The target is a GNAT family acetyltransferase: MSQITFKKVGLDNVNILQNLAIETFRQTFSHDNSEEQLQAFFNESYTLPVLKSEITHAESDTYFVYLDTDLVGYLKVNWGSQQTEKALDKAFEIQRIYLLDAYQGKGIGKATFEFALDLAYKSGLDWAWLGVWEFNHKAQAFYAKYGFEKFSEHQFSVGDKVDTDWLLRKSLH

The starting design is a 72-residue minibinder: DDDDDAVKAVEAERLFREFFVRNRRPLRRVLSRERIEAIIRRAVERFGRRFLDPDAIEPLFRRILALVYADQ

Backbone model:
């Protein structure tokens, strides 16, 4: 029986996070890019000092996601000053769930989201929250199943266009 | 359980936005605009076909491209 487990990222395994980020990038861009071009990206954005700085911030945690012994993705959660929006008092943000393409469709994403919610319930905070693009209807429906409700929007302008994210929250009490 | 596709639909837009914004400067330094547009379109179409409504694919492409070139 396959087993989904989670391991907190720290300084002793941040090189594993670097390798995962590089593999994610290769899976997205390798069809159209030379290895030299890919290395230019890695040498600026995914160095160990950069990643160490990101994972050692207080008020943020990153978790590896494993299926048995295979590293299949990661989860990033934030609170306090590290939240991407100042949307709610005493709130726990679920910022990112990422899974490698080869492991999608196996219940791992749902299990990872439920793990993040369990972290939120254990945090002692009042709310879990997240952002979702206004046109991402599948994501909106998924979050609604867990009791998330829209409470605000974040709009940003690019030229003469306005893009909108919905901000959704769930009470932790 | 098929809720994995719903979770991935959550992340398709966020991951691409964060990923492309993080890398926008090295992308623009190394590649032409035409090449960057092709990369974004391929990525958006690859994940969007699995995870988004078909009518969201072109808007997502435009959103990501604009973020890469907006410099903020």
């Amino acid at each position: 029986m396959s087993q989904i487990t989670f391991k907190k990222v720290g300084l002793d395994n941040v090189n594993i996070l670097q390798n995962l980020a590089i593999e994610t990038f290769r899976q997205t861009f390798s069809h159209d890019n030379s290895e030299e071009q890919l290395q230019a990206f890695f040498n600026e954005s995914y160095t160990l000092p950069v990643l160490k700085s990101e994972i050692t911030h207080a008020e943020s945690d990153t978790y590896f996601v494993y299926l048995d012994t295979d590293l299949v993705g990661y989860l990033k959660v934030n609170w306090g000053s590290q939240q991407t929006e100042k949307a709610l008092d005493k709130a726990f943000e679920i910022q990112r769930i990422y899974l490698l393409d080869a492991y999608q469709g196996k219940g791992i994403g749902k299990a990872t989201f439920e793990f993040a919610l369990d972290l939120a319930y254990k945090s002692g905070l009042d709310w879990a929250w997240l952002g979702v693009w206004e046109f991402n209807h599948k994501a909106q429906a998924f979050y609604a199943k867990y009791g998330f409700e829209k409470f605000s929007e974040h709009q940003f302008s690019v030229g003469d266009k306005v893009d909108t994210d919905w901000l959704l929250r769930k009470s932790l009490h | 359980d098929d809720d994995d596709d719903a979770v991935k639909a959550v992340e398709a837009e966020r991951l691409f936005r964060e990923f492309f914004v993080r890398n926008r400067r090295p992308l623009r330094r190394v590649l032409s605009r035409e090449r960057i547009e092709a990369i974004i379109r391929r990525a958006v179409e690859r994940f969007g076909r699995r995870f988004l409504d078909p009518d969201a694919i072109e808007p997502l492409f435009r959103r990501i491209l604009a973020l890469v070139y907006a410099d903020q």

The binder has three helices, and the first makes most of the contacts. It starts against the target's G107–K110 backbone, passes the strand carrying Q95–Y98, and reaches the target aromatics F25, F29 and F41. Helix 2 lies near target D32, and helix 3 covers target W133. All structures and binding outcomes here are computed, not measured.

## Trial 1

The first edits are P26->R/A43->T/F47->Q. Binder P26 rests on target F41 and E44, A43 grazes target T28, and F47 meets target D101. Compared with the start, predicted affinity is about the same, so the start remains the current lead. R26 gains a salt bridge to target E44 while binder R29 loses its own, perhaps an even trade.

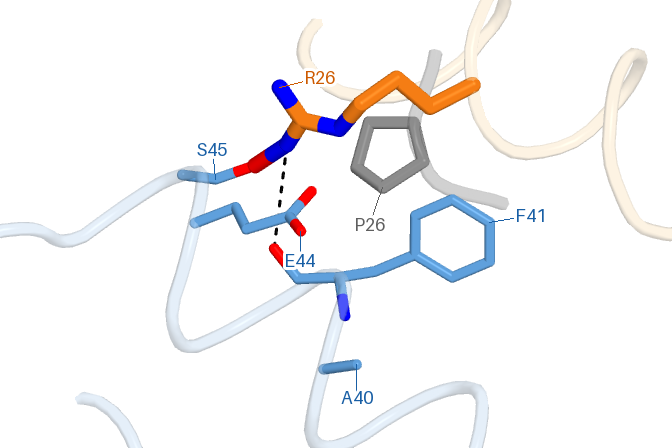
P26->R beside target F41, E44 and S45, with the old side chain gray, the new one orange and target residues blue. The close-ups each come from a single predicted structure, whose polar contacts are dashed; the text follows the consensus of the predictions, so the two can differ.

## Trial 2

In E11->S/P26->R/R62->D, the proline edit returns. E11 hydrogen-bonds to the target's I97 backbone, and R62 sits near the like-charged target K161. Incorporating these edits is predicted to boost affinity, and they carry forward. S11 keeps the backbone bond and meets target Y98, R26 pairs with target E44, and D62 with target K161. Turning repulsion into attraction plausibly helps, though no edit is isolated.

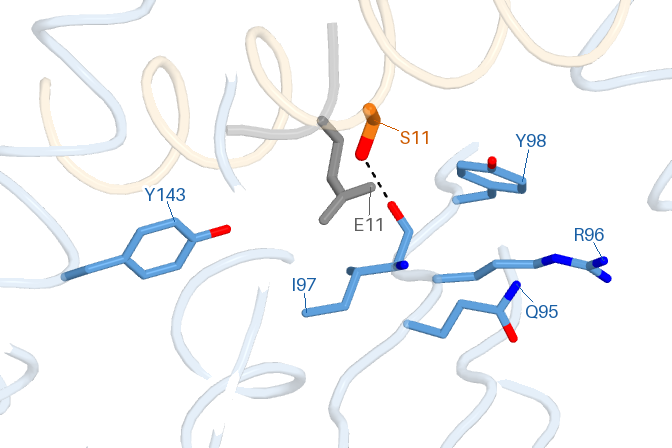
E11->S beside target I97 and Y98.

## Trial 3

Next is K8->G/I39->M/L52->V. In the current lead, these residues contact target D101, L38 and N136, respectively. The set is predicted to weaken binding and is dropped. G8 loses the salt bridge, V52 scarcely reaches target N136, and M39 shifts to target F29. Glycine may also destabilize helix 1.

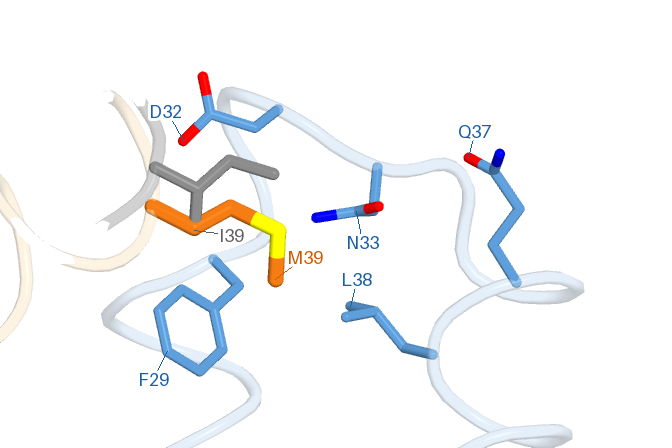
I39->M near target F29 and L38.

## Trial 4

F19->I/L31->K changes a ring nestled among target F25, F29, F41 and F42, and a leucine skimming target Q37 and L38. The prediction flags a large affinity loss. I19 reaches target Y46 but loses F29 and F41, while K31 stays peripheral. Isoleucine probably cannot span this aromatic pocket.

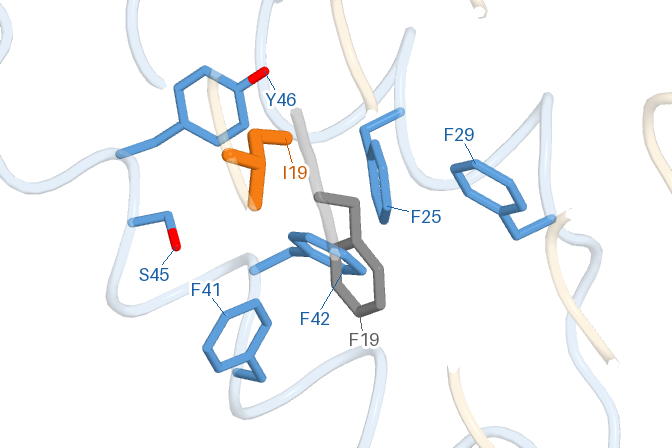
F19->I among target F25, F29, F41 and F42.

## Trial 5

Before A12->K/L15->E/F47->Q, A12 grazes target T28, L15 lies against target T24, F25 and Y98, and F47 has no steady partner. Against the current lead, the variant shows a predicted gain in affinity and replaces it. E15 forms a salt bridge with target R96 and hydrogen bonds with target Y46 and Y98, while K12 and Q47 both reach target T28. The polar groups around position 15 seem to suit a carboxylate, although any of the edits could contribute.

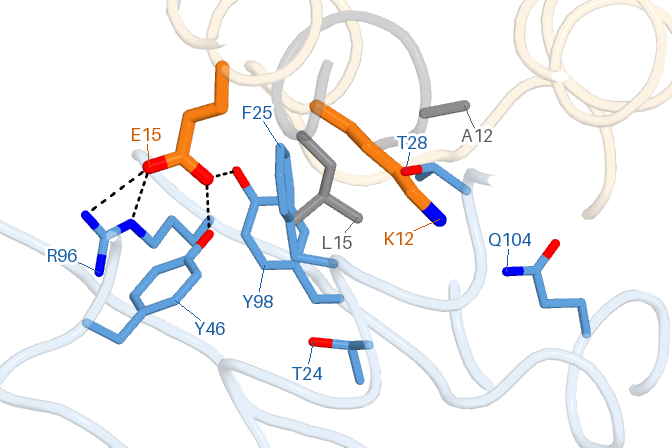
L15->E and A12->K near target T28, Y46, R96 and Y98.

## Trial 6

V10->F/V21->F/L31->T alters a valine brushing target G131 and Y143, another resting on target F156, and the leucine now against target Q37. These edits are expected to reduce affinity sharply. F10 meets target Y143, but F21 and T31 have no steady partners, losses that may outweigh the new contact.

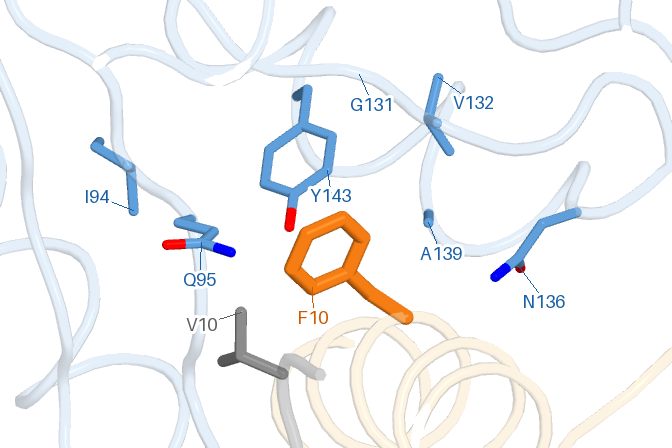
V10->F near target G131 and Y143, with the old binder laid onto the new pose.

## Trial 7

In D5->S/L31->E/A43->I, the old residues graze target G105 and rest on target Q37 and F29, respectively. Binding is predicted to weaken greatly. I43 adds contact with target D32, but E31 hardly reaches target Q37, and binder R14 and E15 lose salt bridges to target E85 and R96. Those distant losses suggest a shift in how the binder sits.

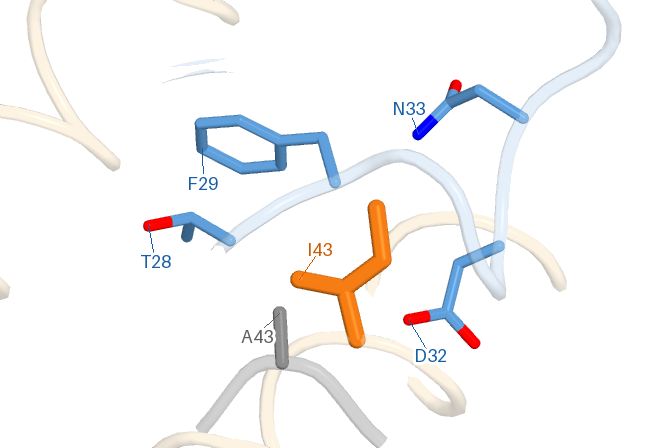
A43->I beside target F29 and D32.

## Trial 8

K8->L/P59->E replaces residues that only skim target I97 and W133, respectively. The prediction flags an affinity gain, and this becomes the current lead. L8 settles against target I97, L99 and Q104, neighbouring V7 gains target F113, and E59 lies along target W133 and F135. Leucine probably suits this largely nonpolar patch, and removing proline may steady helix 3.

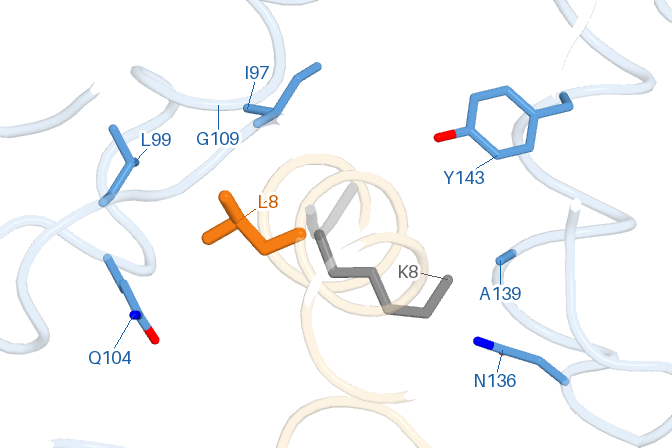
K8->L beside target I97, L99 and Q104.

## Trial 9

F16->I/N23->Q changes a ring lying on target T28 and F29 and an asparagine against target F41. Relative to the current lead, the variant shows a large loss of predicted affinity. I16 contacts target F25 and F29, and Q23 turns to hydrogen-bond with target E44. Binder F19 and R26 lose target F42 and F41, suggesting looser packing around the aromatics.

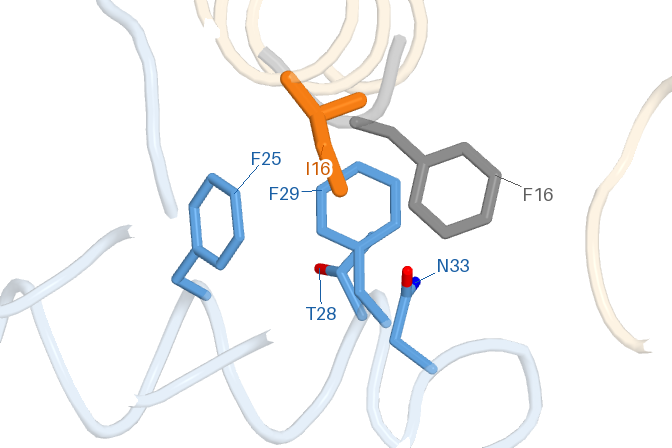
F16->I near target F25, T28 and F29.

## Trial 10

A9->S/N23->Q again alters the asparagine on target F41, now with an alanine that grazes target N136. The pair is predicted to reduce affinity severely. The model cannot place the binder confidently, so contacts offer no explanation, but suspicion falls on the recurring N23->Q.

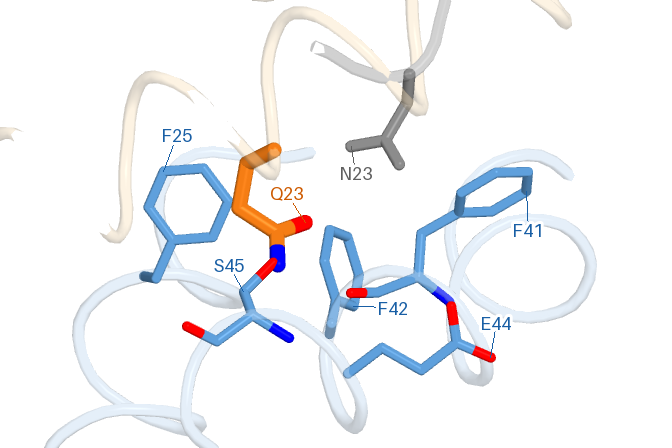
N23->Q near target F41 and E44, with the variant laid onto the earlier design's pose.

## Trial 11

In F16->I/F51->Y/A56->E, F16 starts on target T28 and F29, F51 brushes target Q104, N136 and K138, and A56 touches target F135. Binding is predicted to stay about the same, and the current lead stands. I16 keeps target T28, Y51 leans on target N136 and K138, and E56 meets target H137. Unless its companions compensate, F16->I is tolerable, further implicating N23->Q in trial 9.

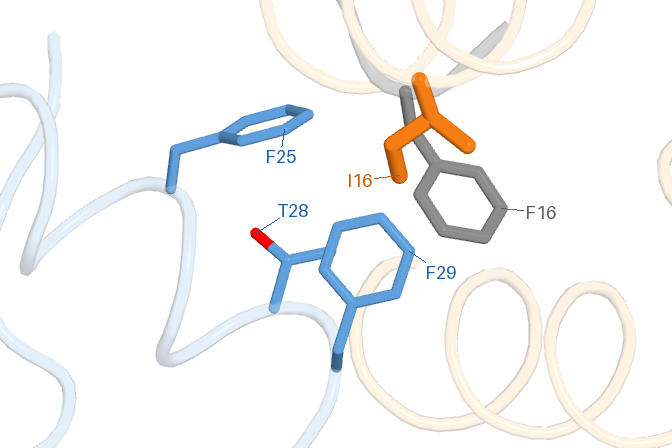
F16->I beside target F25, T28 and F29.

## Trial 12

L8->F/R35->L alters the leucine on target I97, L99 and Q104 and an arginine hydrogen-bonded to target Q37. The prediction flags a loss of affinity. F8 keeps only target Q104, and L35 cannot make the hydrogen bond. The ring is probably too bulky for the leucine's niche.

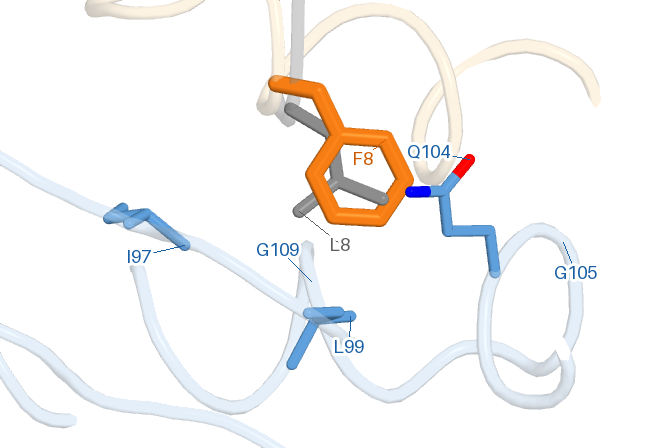
L8->F near target I97, L99 and Q104.

## Trial 13

D5->A/L8->K/I39->V returns lysine to that niche. D5 grazes target G105, and I39 contacts target F29, S34 and L38. Compared with the current lead, modelled affinity falls steeply. K8 loses target I97 and L99, V39 loses target S34, and A5 has no steady partner. Reduced nonpolar packing is a likely contributor.

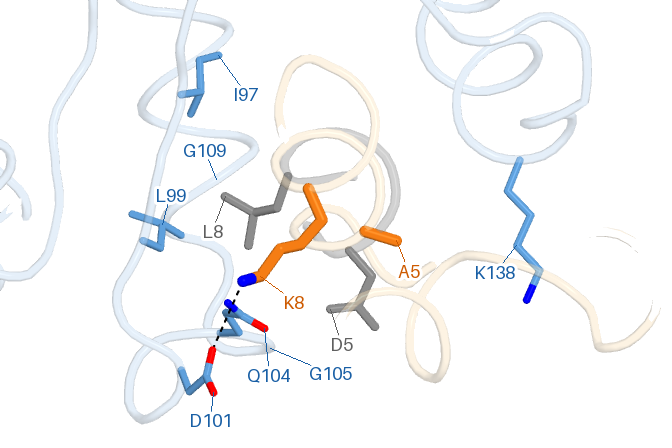
L8->K and D5->A near target I97, L99, Q104 and G105.

## Trial 14

In D5->Y/A9->E/R17->M, the first two residues skim target G105 and N136, while R17 lies on target W133 and pairs with target D163 and D165. Incorporating the set is expected to cut affinity sharply. Y5 gains contact with target Q104, and E9 finds no partner. M17 preserves the packing but neither salt bridge, suggesting that charge matters here.

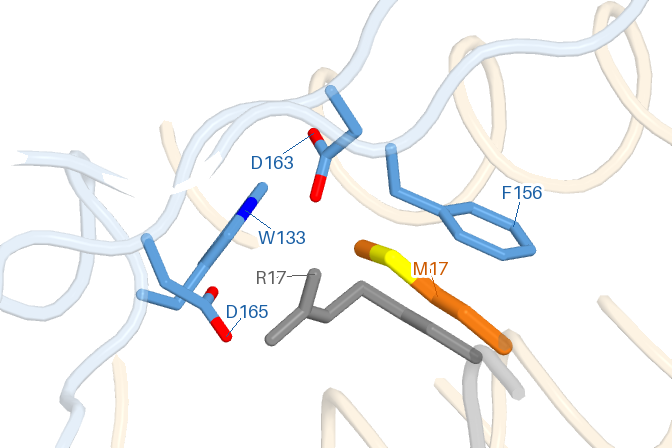
R17->M beside target W133, D163 and D165.

## Trial 15

F19->L/I39->F/Q47->E changes the ring in the aromatic pocket, the isoleucine on target F29, S34 and L38, and a glutamine bonded to the target's Q27 backbone. Binding is predicted to weaken greatly. F39 loses target S34, and E47 bonds to target T28 instead. Like isoleucine earlier, L19 misses target F29 and F41, again suggesting a poorly filled pocket.

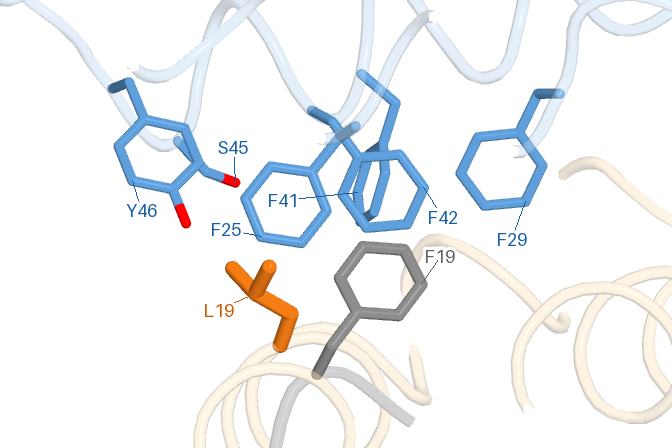
F19->L among target F25, F29, F41 and F42.

## Trial 16

F19->M/R24->L/A66->W changes the same ring, plus residues touching target V158 and K161, respectively. The prediction flags a large drop in affinity. W66 stays on target K161, but neither M19 nor L24 holds a steady contact. Flexible methionine seems a poor substitute for the flat ring.

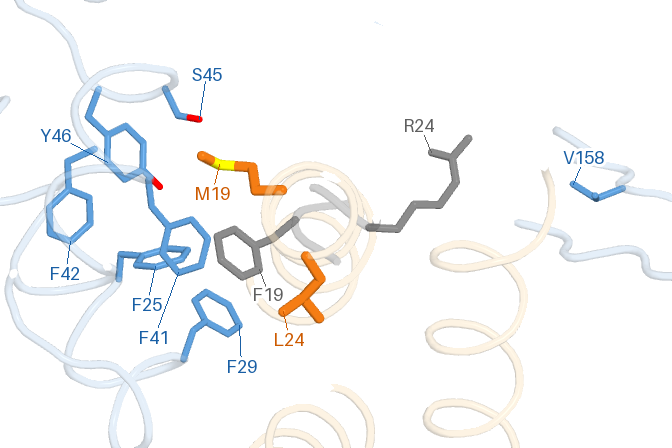
F19->M and R24->L with target F25, F29, F41, F42 and V158.

## The final design and what the target wants

The best design comes from trial 8 and carries K8->L/E11->S/A12->K/L15->E/P26->R/F47->Q/P59->E/R62->D. It has a confidently modelled interface and is predicted to bind far better than the start.

Its sequence is: DDDDDAVLAVSKEREFREFFVRNRRRLRRVLSRERIEAIIRRAVERQGRRFLDPDAIEELFDRILALVYADQ

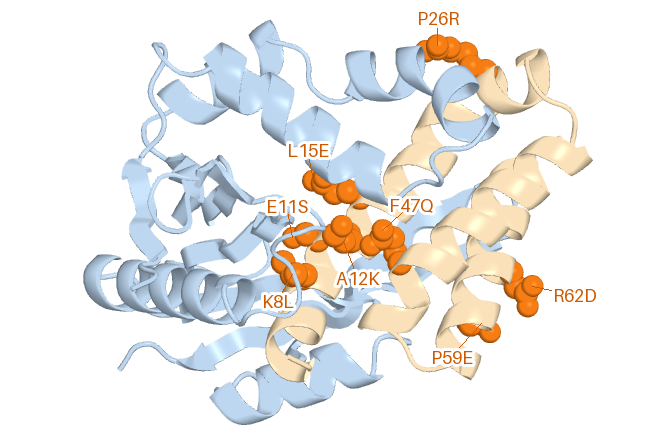
The final complex, with the target pale blue, the binder pale orange and side chains that differ from the start as orange spheres.

Because the edits always come in groups, preferences at single positions are inferences. The predictions favor a first helix with nonpolar anchors on either side of a polar middle. Leucine at 8 fits against target I97 and L99, and phenylalanine at 19 spans target F25, F29, F41 and F42. Between them, a small serine at 11 bonds to the target's strand backbone, glutamate at 15 meets target R96, Y46 and Y98, and arginine at 17 pairs with target D163 and D165. On the flanks, they favor keeping asparagine at 23, leucine at 31 and isoleucine at 39, and perhaps removing proline at 59 and the positive charge at 62.

They argue against aliphatic replacements at 19, glutamine at 23, polar residues at 31, and glycine, lysine or phenylalanine at 8. Light contact does not guarantee freedom to edit, either: every variant that changes binder D5 or A9 is predicted to bind far more weakly.